User: A tryptophan stands out on a strand at this site on a DUF952 domain-containing protein from Hyphomicrobiales.

Target: MTGDVYKILPRDIWQAFSTEGELRLHGVDARDGFVHLSAADQLQETLQLHFAGHDNLVVAAFAVDGLGEGLRWEASRNGVAFPHYYGVLGMAQVTAHFDISHGPAGHVLPDALTQRIA

Starting minibinder, 63 residues: SPFAFLTDEQLEYAVDVANDLMNDPGIGRNPRFRAFAQALFREGYERRRAAARALGLPDYDDY

How do they meet?

Expert: Binder helix 1 lies against that tryptophan, W73, and its neighbour R72. Helix 2 runs along target N78 to A81, and the binder's tail reaches H36. All structures and binding changes here are computed predictions, not observations.

User: Binder N19 rests on target R72 and W73 and hydrogen-bonds to W73's backbone. What does N19M do to affinity?

Expert: Predicted affinity drops sharply, and no reliable pose emerges. Methionine's side chain cannot donate that hydrogen bond, a likely cause.

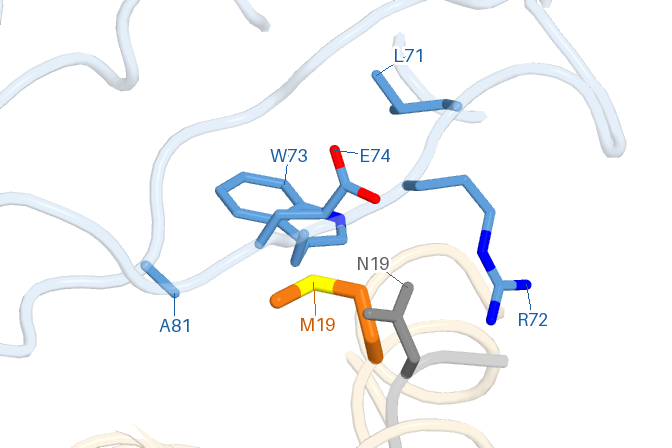
N19M near target R72 and W73, overlaid on the earlier pose, with the old side chain gray, the new orange and target residues blue. Only one of the repeated predictions is pictured each time, with dashes for its possible hydrogen bonds; the text follows the consensus of the predictions, so the two can differ.

User: Binder M22 touches target W73, N23 hydrogen-bonds to L71 and W73, and Y63 lies against V28 and H36. Do M22Y, N23V and Y63V together weaken or strengthen association?

Expert: They greatly weaken it in the model, leaving placement uncertain. Valine cannot make N23's side-chain bonds, but this step isolates no single cause.

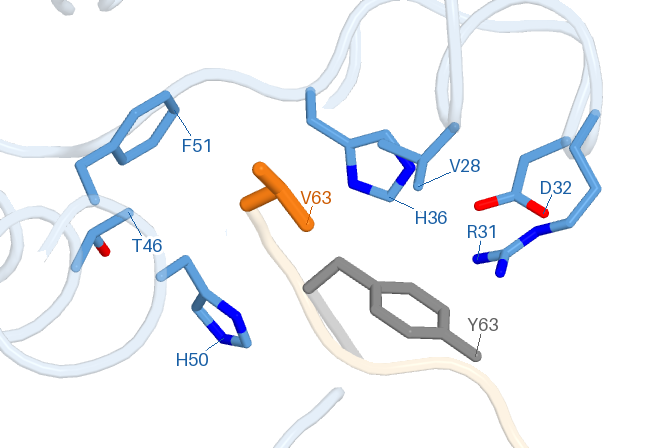
Y63V near target V28, H36 and H50.

User: Back at binder N19, beside target W73, can N19P out-bind the baseline, our best design so far?

Expert: No, it is predicted to fall far short, with no dependable pose. Proline probably distorts helix 1 besides removing the polar side chain.

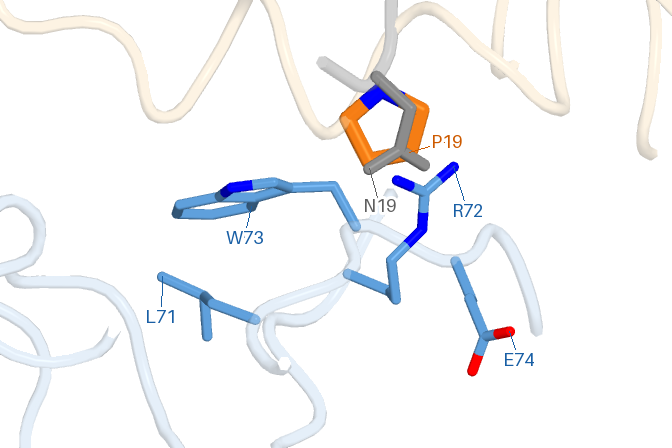
N19P near target R72 and W73, overlaid on the earlier pose.

User: On helix 2, Q38 touches target V80 and hydrogen-bonds to the G79 and A81 backbone. True or false: Q38E boosts affinity.

Expert: False; computed affinity falls. E38 touches and bonds to A81 but loses G79 and V80. Glutamate lacks glutamine's hydrogen-bond donor, which may matter against backbone.

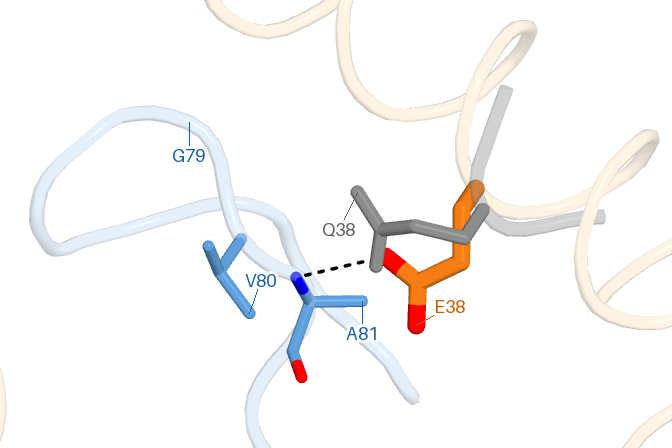
Q38E beside target G79, V80 and A81.

User: P25, in the binder's loop, grazes target D65. Is P25F stronger or weaker?

Expert: Weaker, by prediction. F25 also only brushes D65, so contacts don't explain it; proline may help shape the loop.

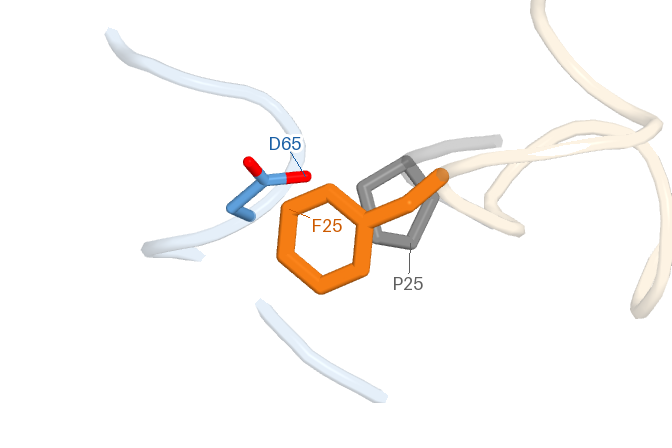
P25F near target D65.

User: F41, on binder helix 2, leans on target A81. What does F41N do?

Expert: It raises predicted affinity and becomes the baseline. N41 still touches A81, binder Q38 now packs there too, and binder R29 reaches target T2, although D16 and D20 lose their salt bridges to target R72. A smaller, polar residue may let helix 2 settle against this backbone-rich stretch.

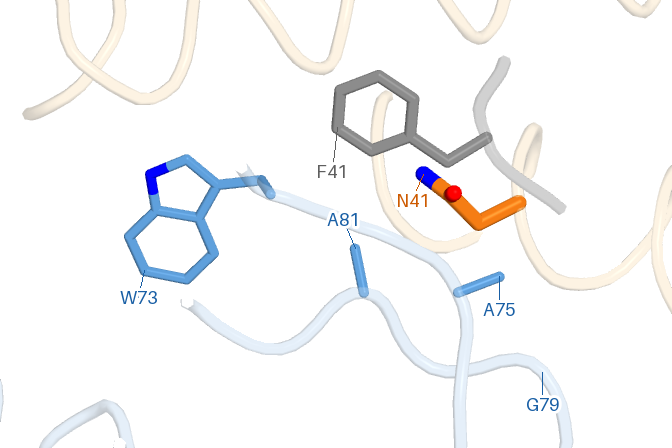
F41N among target W73, A75, G79 and A81.

User: With binder N41 now against target A81, does N41S weaken or strengthen association?

Expert: It weakens modelled binding severely, and no clear pose remains. Serine may be too short to fill asparagine's place.

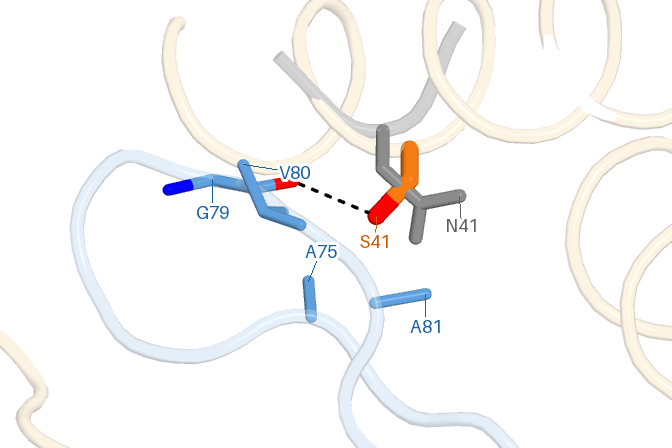
N41S near target A75, G79 and A81.

User: R34, on binder helix 2, packs against target T2. Can R34Q out-bind the baseline?

Expert: No, the prediction is far weaker and the pose unresolved. Arginine's reach or charge may matter.

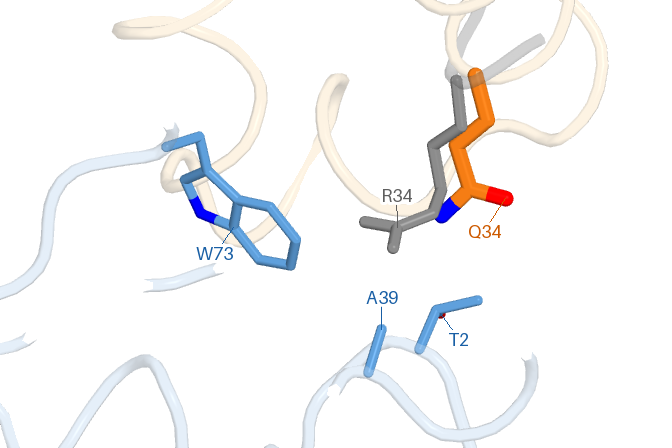
R34Q near target T2, A39 and W73, overlaid on the earlier pose.

User: Binder Y45 covers target N78 and G79. True or false: Y45Q boosts affinity.

Expert: False; expected affinity plunges, and the binder finds no settled position. Glycine leaves backbone exposed, which a flat ring probably covers better than glutamine.

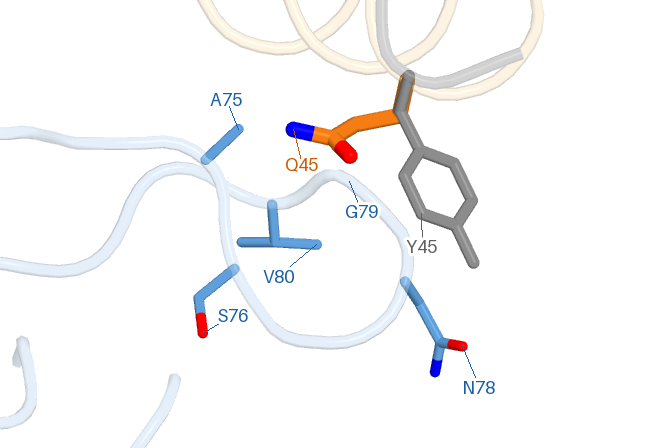
Y45Q near target N78 and G79, overlaid on the earlier pose.

User: Returning to binder R34 on target T2, is R34N stronger or weaker?

Expert: Much weaker in the model, again without a trustworthy pose. Asparagine is neutral like glutamine and shorter still, suggesting the same problem.

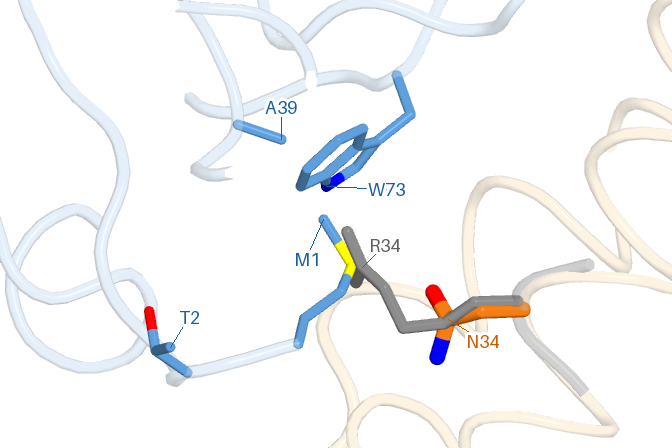
R34N near target M1 and T2.

User: Binder D16 currently has no steady contact, P25 skims target D65, and Y63 sits against V28, H36, T46 and H50. What do D16E, P25A and Y63F do together?

Expert: They lower predicted affinity. E16 stays unengaged, A25 still skims D65, and F63 loses only T46. The missing hydroxyl could matter, but so could the other mutations.

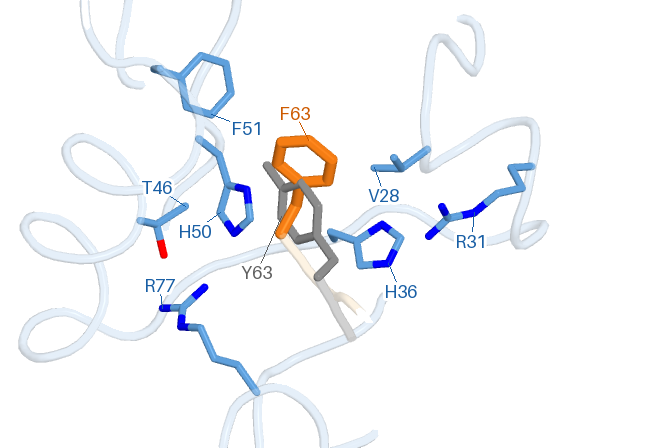
Y63F among target V28, H36, T46 and H50.

User: Does R34T, at the binder's contact with target T2, weaken or strengthen association?

Expert: Computed binding weakens greatly, with no convincing pose. Short and uncharged, threonine probably cannot replace arginine either.

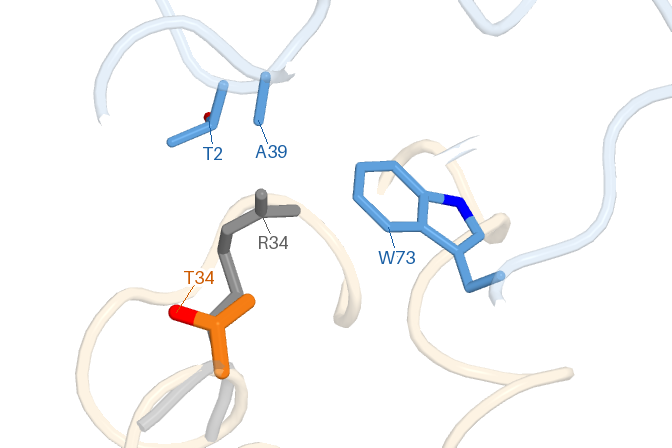
R34T near target T2, A39 and W73, overlaid on the earlier pose.

User: Binder R29 touches target T2, G3 and V64 and salt-bridges D65; R34 touches T2; Y63 lies by H36 and H50. Can R29V, R34I and Y63I together out-bind the baseline?

Expert: No, they fall far short in the prediction, and placement is unclear. Losing R34 could suffice, but the salt bridge and aromatic ring go too.

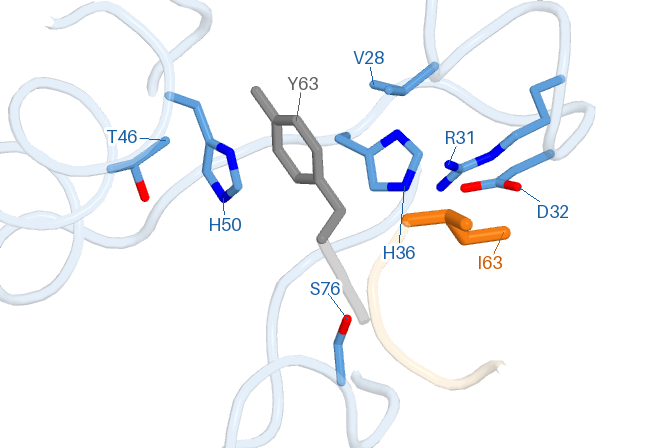
Y63I near target V28, H36 and H50, overlaid on the earlier pose.

User: True or false: Y63V alone, where the binder meets target V28, H36, T46 and H50, boosts affinity.

Expert: False; modelled affinity declines. V63 holds no steady contact, and binder D62 stops packing on target S76. Valine seems too small to anchor the tail.

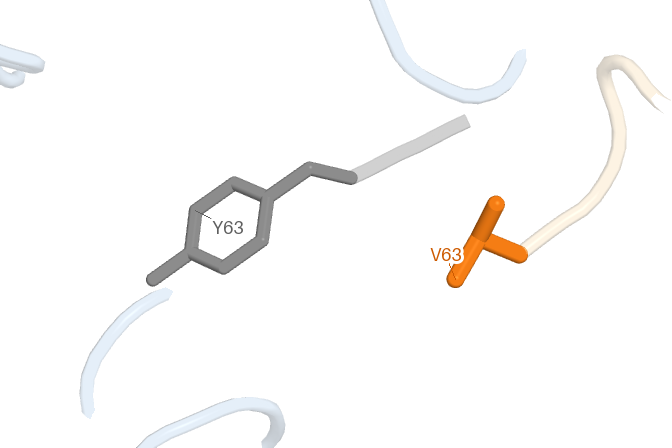
Y63V, with the old binder overlaid on the new pose and no target residue close enough to draw.

User: Binder N41 still touches target A81. Is N41L stronger or weaker?

Expert: Far weaker, as computed. L41 packs on W73 instead, and binder R29 leaves target T2 and G3, although the R72 salt bridges return. Given phenylalanine and serine too, this position seems to need both asparagine's size and its polarity.

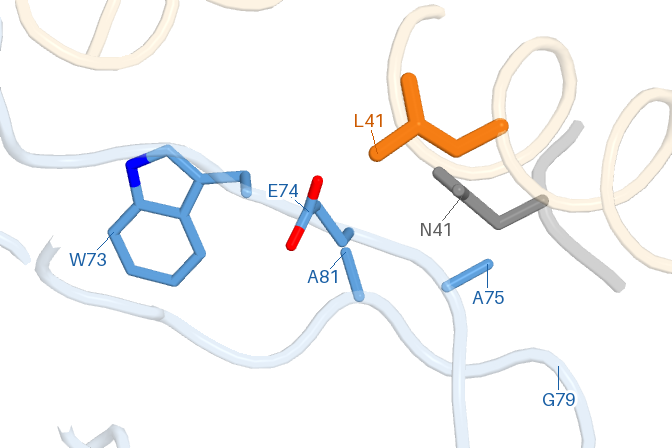
N41L near target W73 and A81.

User: Binder V15 and I27 lack steady contacts, while N19 touches target W73 and bonds to its backbone. What do V15I, N19S and I27L do together?

Expert: They raise predicted affinity, and all enter the baseline. S19 keeps the W73 contacts, I15 and L27 make no steady ones, and binder D16 and D20 regain their salt bridges to target R72. Unlike methionine or proline, serine is a small hydrogen-bond donor, which probably suits this spot, but the credit cannot be divided.

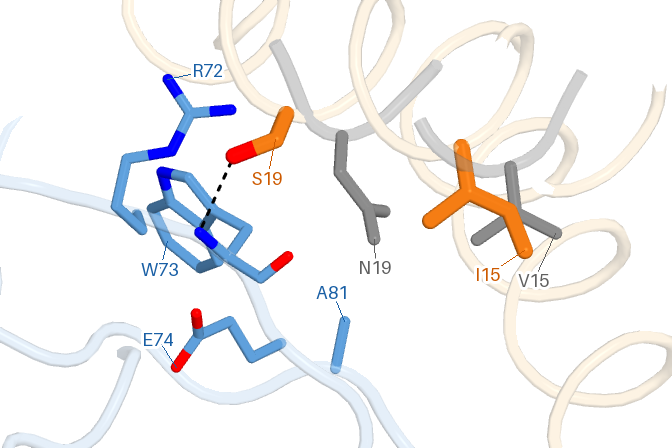
N19S and V15I near target R72, W73 and E74.

User: A52, on binder helix 2, has no stable target contact. Does A52R weaken or strengthen association?

Expert: It strengthens predicted binding and is kept. R52 makes no lasting contact either, but binder D61 and Y63 gain backbone hydrogen bonds to target R31 and S76, respectively. The effect looks indirect; perhaps arginine steadies the acidic tail.

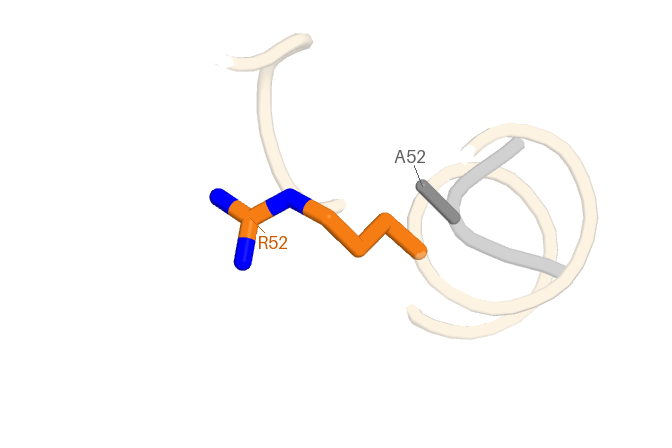
A52R, with no target residue close enough to draw.

User: Which design is best overall?

Expert: The one carrying V15I, N19S, I27L, F41N and A52R. It is predicted to bind far better than the start, with a confidently modelled interface.

Final design: SPFAFLTDEQLEYAIDVASDLMNDPGLGRNPRFRAFAQALNREGYERRRAARRALGLPDYDDY

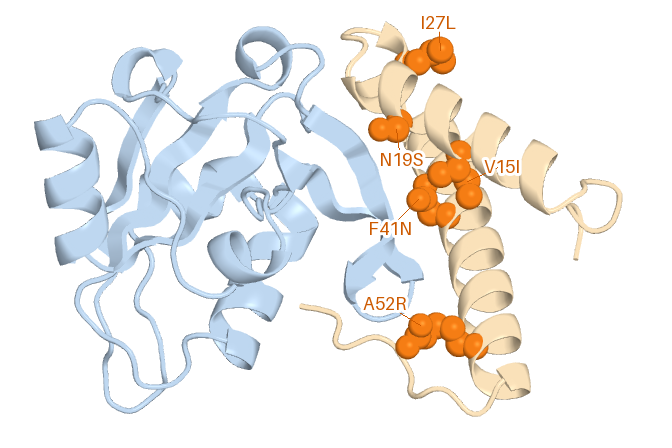
The final complex, with the target pale blue, the binder pale orange and side chains changed from the start as orange spheres.

User: What does this target want from a binder?

Expert: On helix 1, the predictions favor a small hydrogen-bonding residue at 19 against target W73, rather than methionine or proline. M22 and N23 also engage W73, and D16 and D20 pair with R72, though those bridges alone do not track the outcomes. In the loop, they favor keeping P25, along with R29 opposite target D65, though R29 is never changed alone.

On helix 2, they favor arginine at 34 by target T2, neutral glutamine at 38 and asparagine at 41 by A81, and tyrosine at 45 over N78 and G79. Arginine at 52 appears to help indirectly. The tail does best with tyrosine at 63, among target V28, H36, T46 and H50.

They disfavor shorter neutral residues at 34, an acid at 38, hydrophobic or very small side chains at 41, and losing the ring at 45 or 63.